User: The target is GTP cyclohydrolase from Lactobacillaceae: MFENNRNRFATYGVIAQIPGELIDQVWSIIDNNLQGIFPLGQTLAFQLTNHNGTISYDYIQDNDVVASFDTDFPSDPGYPDLLLAYDDGENQTILLPDEANNN

The starting nanobody, numbered sequentially, is: QVQLVESGGGLVQAGGSLRLSCAASGFTSGILKVRWYRQAPGKEREWVAAIRWSRGSAYYADSVKGRFTISRDNAKNTVYLQMNSLKPEDTAVYYCNVLRLVSDYDPEDYWGQGTQVTVSA

Structure prediction before any mutation:
């Protein structure tokens, strides 16, 4: 899952709330820090948090934070608390939890 | 089952201090952050402070930075907001908020009932 040979997207809801640089950072974490290290299922969850004025991504597995990745990008109170990455086997999409189609 | 109870609010003179507590019960795992918000009459609710559960990192709104301190007690499942150098502008109902994973990747906000803080001139 999440092989970097598929089409990658972000929803309009994500693009409206988060600068492209932070969206790109999610893909970089998947490719460089998670792939081959953690078993990656169909849905990945990342908590956004403020670490000394900049964004830190917490990778969540089985309802726990299992790894954290600090960035140099400024924090903003308007950013969402959580992002999901979803791989349907053809396309890979970053989305908000309330945009997930769970029904 | 899951419950948040704020306490420690009250009336204090400007320049005084208060310590708010948020006691959390029924949470076994999955806590991501604990936050304090406040709402003054006629205003929108505003974020005040947060503590990241996994590393204990604290962060603050500019209006309270240097005066307020958020902390947690590892033994009591309790989060505190120490408020020093209080100003009349800090008068509000203060709410505790917990961001928690309910199942897998389903985050949920939990809110307390709020505690009133009144700062007199």
């Amino acid at each position: 899952m999440f092989e970097n040979n598929r089409n990658r997207f972000a929803t309009y809801g994500v693009i409206a709330q988060i600068p492209g640089e932070l969206i790109d950072q999610v893909w970089s974490i998947i490719d460089n820090n998670l792939q081959g290290i953690f078993p990656l299922g169909q849905t990945l969850a990342f908590q956004l948090t403020n670490h000394n004025g900049t964004i830190s991504y917490d990778y969540i597995q089985d309802n726990d934070v299992v790894a954290s990745f600090d960035t140099d990008f400024p924090s903003d109170p308007g950013y969402p608390d959580l992002l999901l990455a979803y791989d349907d086997g053809e396309n890979q999409t970053i989305l908000l939890p309330d945009e997930a189609n769970n029904n | 089952q899951v419950q948040l109870v704020e306490s420690g609010g009250g009336l204090v003179q400007a320049g005084g201090s208060l310590r708010l507590s948020c006691a959390a019960s029924g949470f076994t795992s999955g806590i991501l952050k604990v936050r304090w918000y406040r709402q003054a009459p006629g205003k929108e609710r505003e974020w005040v402070a947060a503590i990241r559960w996994s590393r204990g990192s604290a962060y603050y709104a500019d209006s309270v930075k240097g005066r307020f301190t958020i902390s947690r007690d590892n033994a009591k499942n309790t989060v505190y907001l120490q408020m020093n150098s209080l100003k009349p502008e800090d008068t509000a109902v203060y709410y505790c908020n917990v961001l928690r994973l309910v199942s897998d990747y389903d985050p949920e906000d939990y809110w307390g009932q709020g505690t009133q803080v009144t700062v007199s001139a």

Model: All structures and binding outcomes here come from computational prediction, with nothing measured experimentally.

User: The first trial changes the nanobody's L to A at position 32, R to S at 52 and S to R at 54. What happens?

Model: L32 packs against the target's Q47 and I60, and S54 against its V65. R52 touches target T49, hydrogen-bonds to S56 and S68, and forms a salt bridge with D58. Predicted binding is weaker, with no reliable pose. Alanine may cover I60 poorly, but no single mutation can be blamed.

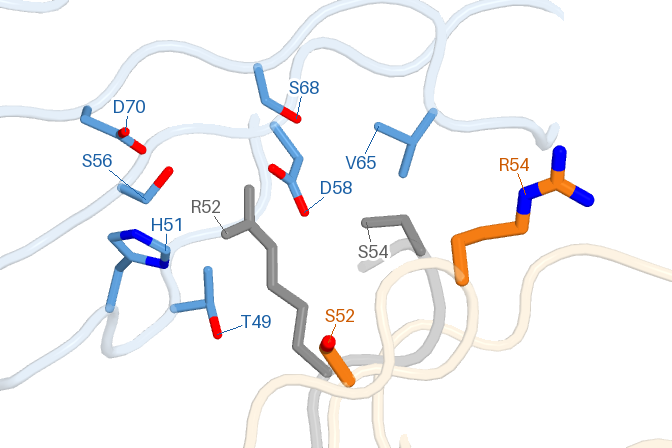
R to S at 52 and S to R at 54, overlaid on the starting pose near target T49, D58 and V65, with old side chains gray, new ones orange and target residues blue. The close-ups each come from a single predicted structure, whose polar contacts are dashed; the discussion ignores those that don't recur across predictions.

User: What about G to I at 30, L to P at 32 and D to Y at 104?

Model: G30 grazes target N63, D104 hydrogen-bonds to it through the backbone, and L32 covers target Q47 and I60. Computed binding goes down, and the placement is uncertain. Proline may distort CDR1, the first binding loop.

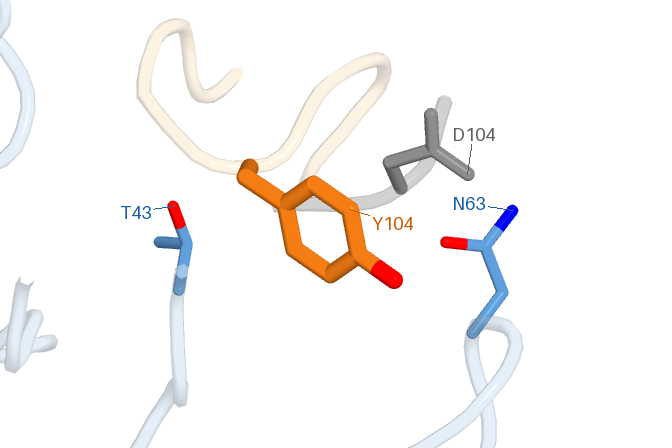
D to Y at 104, overlaid near target T43 and N63.

User: And K to N at 33 with R to K at 35?

Model: Both original residues form salt bridges with target D81, and K33 also touches Q47, T49 and the L48 backbone. The pair is expected to hurt. No dependable pose emerges, but asparagine lacks lysine's reach and charge, which may matter beside that aspartate.

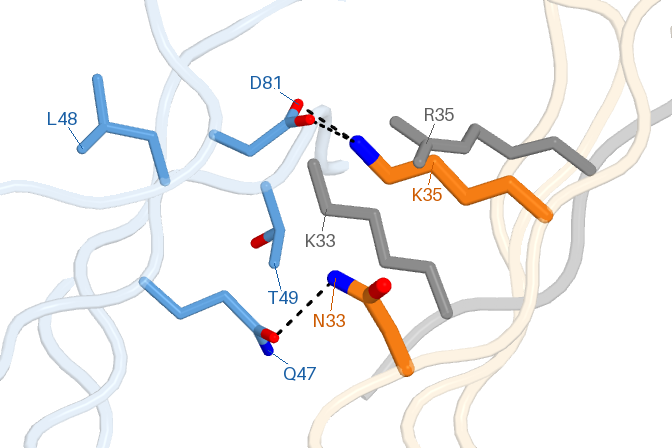
K to N at 33 and R to K at 35, near target T49 and D81.

User: R to N at 35, with D to N at 106?

Model: R35 pairs with target D81, while D106 has no steady partner. This is a predicted loss, and the unresolved pose leaves its cause open.

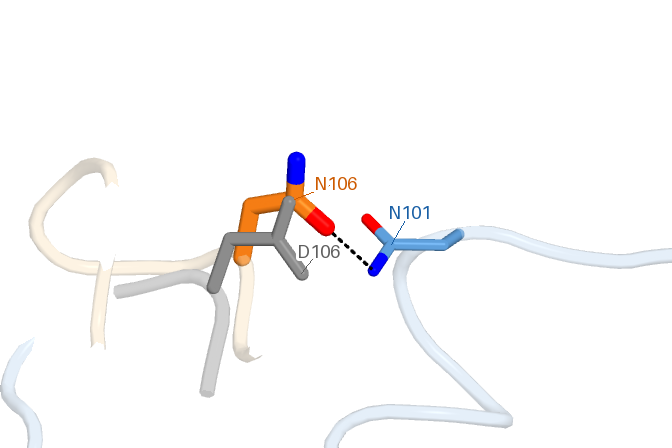
D to N at 106, near target N101.

User: How about Y to T at 59 and S to N at 103?

Model: Y59 rests on target N50, and S103 brushes N63. The change is predicted to destabilize the complex. The geometry is uncertain, though threonine probably cannot replace the ring's broad surface.

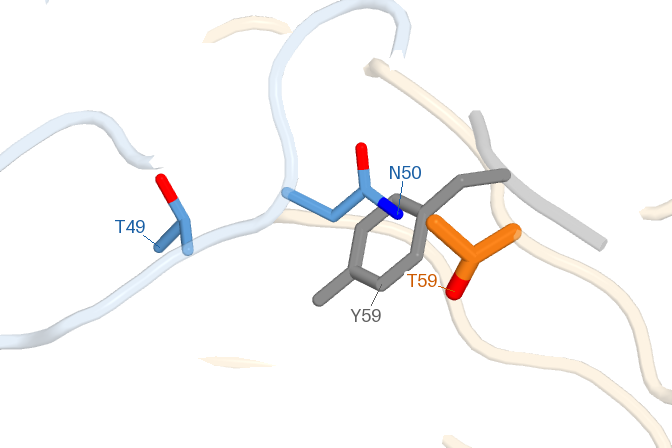
Y to T at 59, near target T49 and N50.

User: S to G at 54, D to H at 104 and P to K at 107?

Model: S54 touches target V65, the D104 backbone bonds to N63, and P107 packs against L82 and P97. Computed binding drops, without a trustworthy pose. A flexible, charged lysine may suit that nonpolar patch less than proline does.

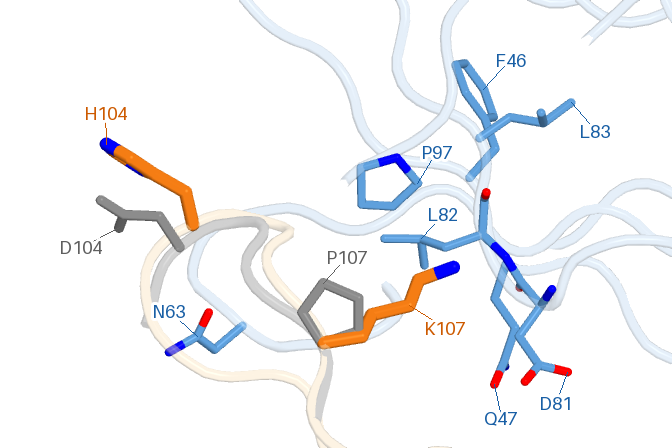
D to H at 104 and P to K at 107, overlaid near target N63, L82 and P97.

User: What of K to Y at 33 and S to H at 54?

Model: K33 reaches target Q47, L48, T49 and D81, and S54 meets V65. Predicted binding weakens, with no settled arrangement. Tyrosine cannot make the salt bridge, and either ring might crowd the interface.

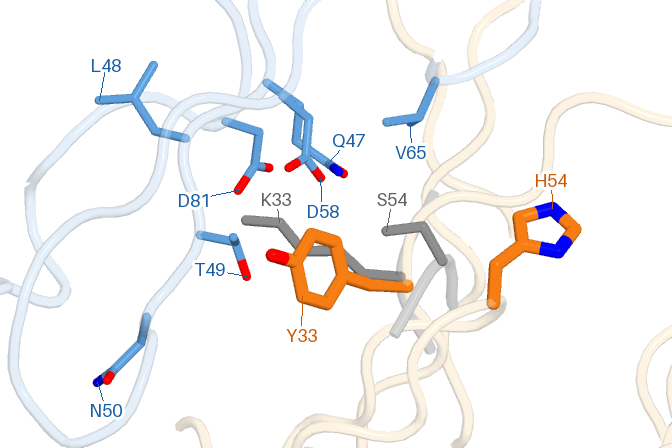
K to Y at 33 and S to H at 54, overlaid near target V65 and D81.

User: L to I at 32 and D to G at 104?

Model: L32 lies against target Q47 and I60, and D104 offers its backbone to N63. These mutations are expected to hurt, and the pose is unclear. Isoleucine branches closer to the backbone, so shape may matter even at equal size.

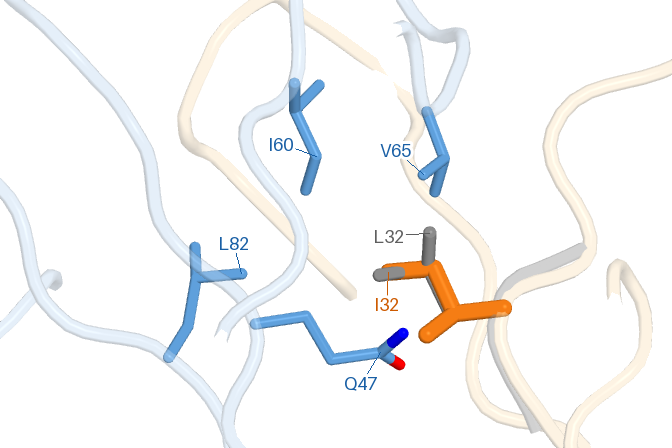
L to I at 32, overlaid near target Q47 and I60.

User: L to I at 101 and P to D at 107?

Model: L101 contacts target I60 and N63, while P107 contacts L82 and P97. The result is a predicted loss with no firm placement, so the starting design remains the current lead. Aspartate may be unwelcome against nonpolar residues on this acidic target.

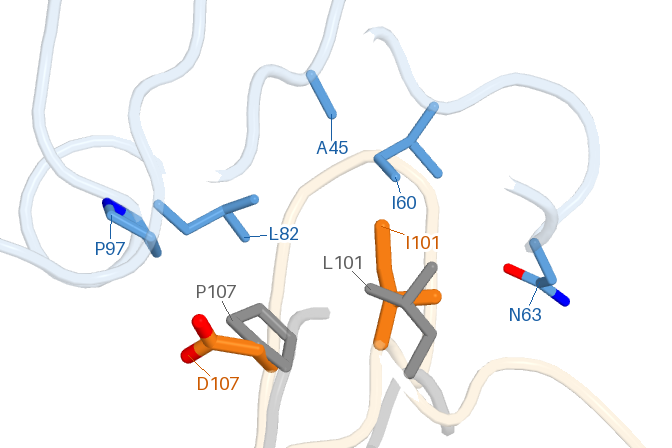
L to I at 101 and P to D at 107, near target I60, L82 and P97.

User: R to N at 52, S to N at 103 and D to G at 104?

Model: R52 engages target T49, S56, D58 and S68, while S103 and D104 sit by N63. Predicted binding is stronger, and this becomes the current lead.

N52 still touches target T49 and now hydrogen-bonds to the N50 backbone. N103 only grazes target N63, and G104 keeps the backbone bond. The nanobody's S54 gains a bond to target D58, and its R55 engages H51, though nanobody residues 32, 33 and 101 lose some packing. A shorter residue at 52 may let CDR2 settle differently, and removing the charge at 104 may ease repulsion, but the credit cannot be divided.

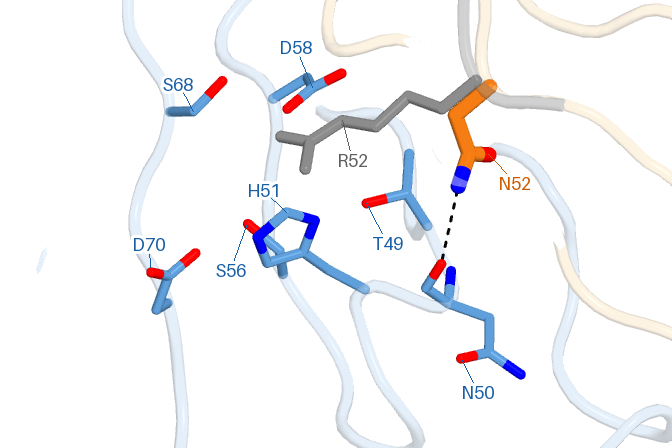
R to N at 52, near target T49, N50 and D58.

User: L to E at 32 and R to S at 55?

Model: L32 touches target Q47. R55 packs against and bonds to target H51, contacts S56 and S68, and pairs with D70. Computed binding falls sharply, leaving no credible pose. Adding a negative charge while removing a positive one probably suits this acidic surface badly.

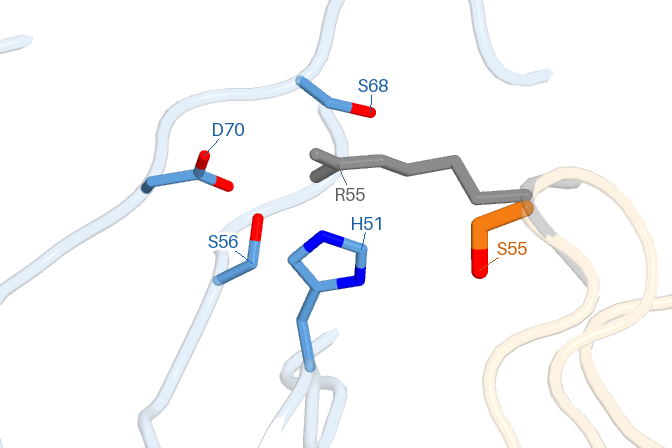
R to S at 55, overlaid near target H51 and D70.

User: S to A at 54 and L to I at 101?

Model: S54 bonds to target D58 and touches V65, while L101 packs against I60 and L82. This is a large predicted gain, and both mutations join the current lead.

A54 keeps only target V65, and I101 adds N63 to its contacts. The nanobody's G30 gains a backbone bond with target N63, L32 regains I60, and K33 regains Q47. Closer nonpolar packing seems to outweigh the lost hydrogen bond. The earlier loss with I101 may therefore reflect the accompanying D107 or the different background.

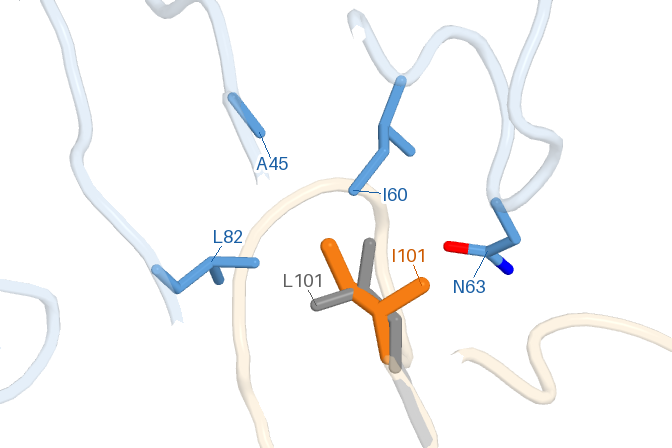
L to I at 101, near target I60, N63 and L82.

User: L to F at 32, V to S at 102 and Y to R at 105?

Model: L32 covers target Q47 and I60, V102 skims N63, and Y105 lies on T43 and L84. These are predicted to destabilize the complex greatly. The pose is unreliable, but reshaping two packing sites at once is a plausible cause.

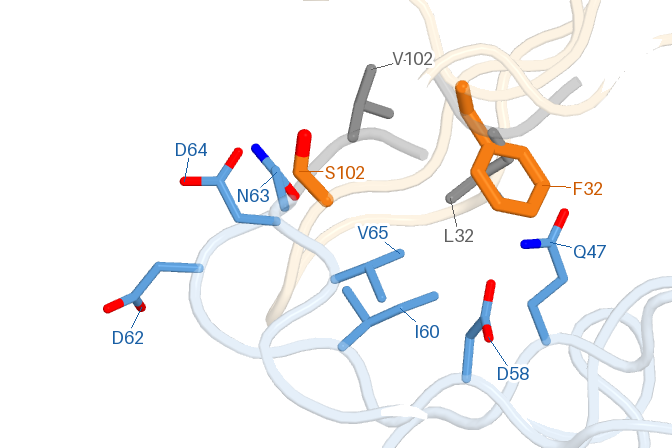
L to F at 32 and V to S at 102, overlaid near target Q47, I60 and N63.

User: T to I at 28, N to S at 52 and V to T at 102?

Model: T28 has no steady contact, N52 meets target T49 and the N50 backbone, and V102 skims N63. Predicted binding is weaker. I28 and T102 add no contacts, and S52 keeps target T49 but loses the hydrogen bond, probably because it is too short. The nanobody's G30 also loses its bond to target N63.

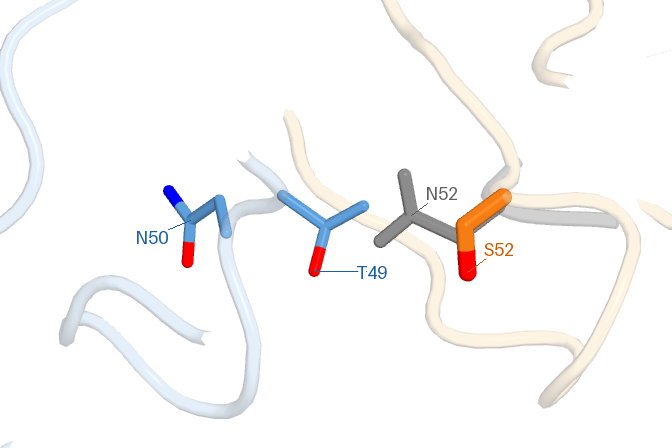
N to S at 52, near target T49 and N50.

User: S to D at 29 and I to L at 101?

Model: S29 lightly touches target N63 and D64, and I101 packs against I60, N63 and L82. Computed binding declines. D29 only brushes target N63, and L101 loses it. The nanobody's G30 and N103 lose their backbone bonds to that residue, and L32 leaves target I60. Isoleucine may seat the loops better, or target D64 may repel the new aspartate.

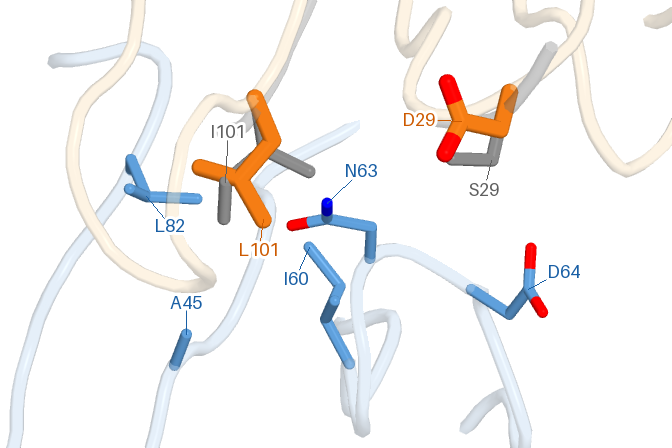
I to L at 101 and S to D at 29, near target I60, N63 and D64.

User: K to Q at 33, Y to T at 59 and G to Q at 104?

Model: K33 contacts target Q47, L48, T49 and D81, Y59 rests on N50, and the G104 backbone bonds to N63. The trio is expected to hurt badly, and no convincing pose appears. As with asparagine and tyrosine at 33, the missing positive charge may contribute.

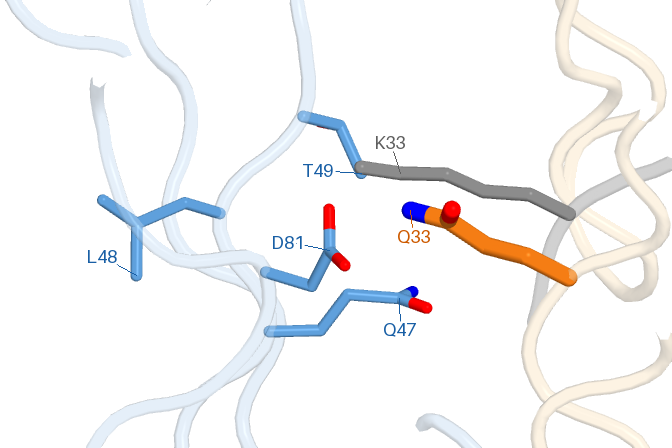
K to Q at 33, near target T49 and D81.

User: R to N at 35 and G to S at 104?

Model: R35 forms a salt bridge with target D81, and the G104 backbone bonds to N63. Computed binding goes up, making this the current lead.

N35 has no steady contact, while S104 keeps the backbone bond. The nanobody's L32 gains a backbone bond to target Q47, but G30 loses its bond to N63, and K33 loses Q47 and L48 while keeping D81. The contacts do not clearly explain the gain, though serine may stiffen CDR3. The second salt bridge to target D81 appears dispensable in this background.

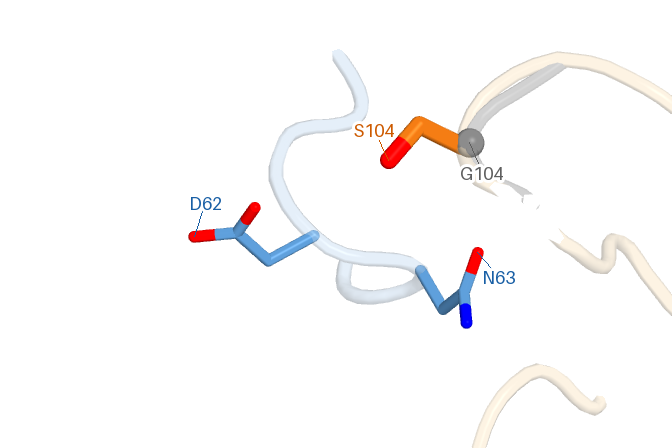
G to S at 104, near target D62 and N63.

User: Which design is best overall?

Model: That last one, with a confidently modelled interface and far stronger predicted binding than the start. It carries N35, N52, A54, I101, N103 and S104: QVQLVESGGGLVQAGGSLRLSCAASGFTSGILKVNWYRQAPGKEREWVAAINWARGSAYYADSVKGRFTISRDNAKNTVYLQMNSLKPEDTAVYYCNVLRIVNSYDPEDYWGQGTQVTVSA

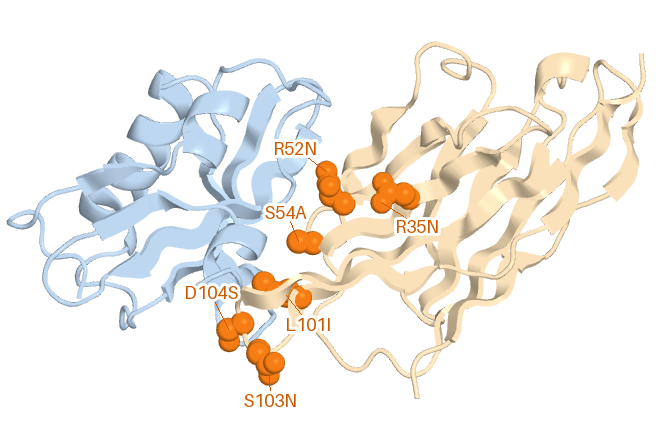
The final complex, with the target pale blue, the nanobody pale orange and mutated side chains as orange spheres.

User: What does this target want from a binder?

Model: The predictions favor nonpolar packing on its strands, with leucine at nanobody position 32 and isoleucine at 101 over target I60, and alanine at 54 against V65. They also favor keeping the nanobody's Y59 on target N50, Y105 on T43 and L84, and P107 on P97.

Positive charge is favored at particular spots, with the nanobody's K33 beside target D81 and R55 beside D70, while the arginines at 35 and 52 can go. Asparagine at 52 reaches the target's N50 backbone. Nanobody positions 103 and 104 hold target N63 through their backbones, with a small, neutral side chain preferred at 104.

The predictions argue against replacing L32, neutralizing K33 or R55, adding acidic residues, or placing bulky ones at 54 and 104. Every trial combined mutations, so each of these preferences is an inference.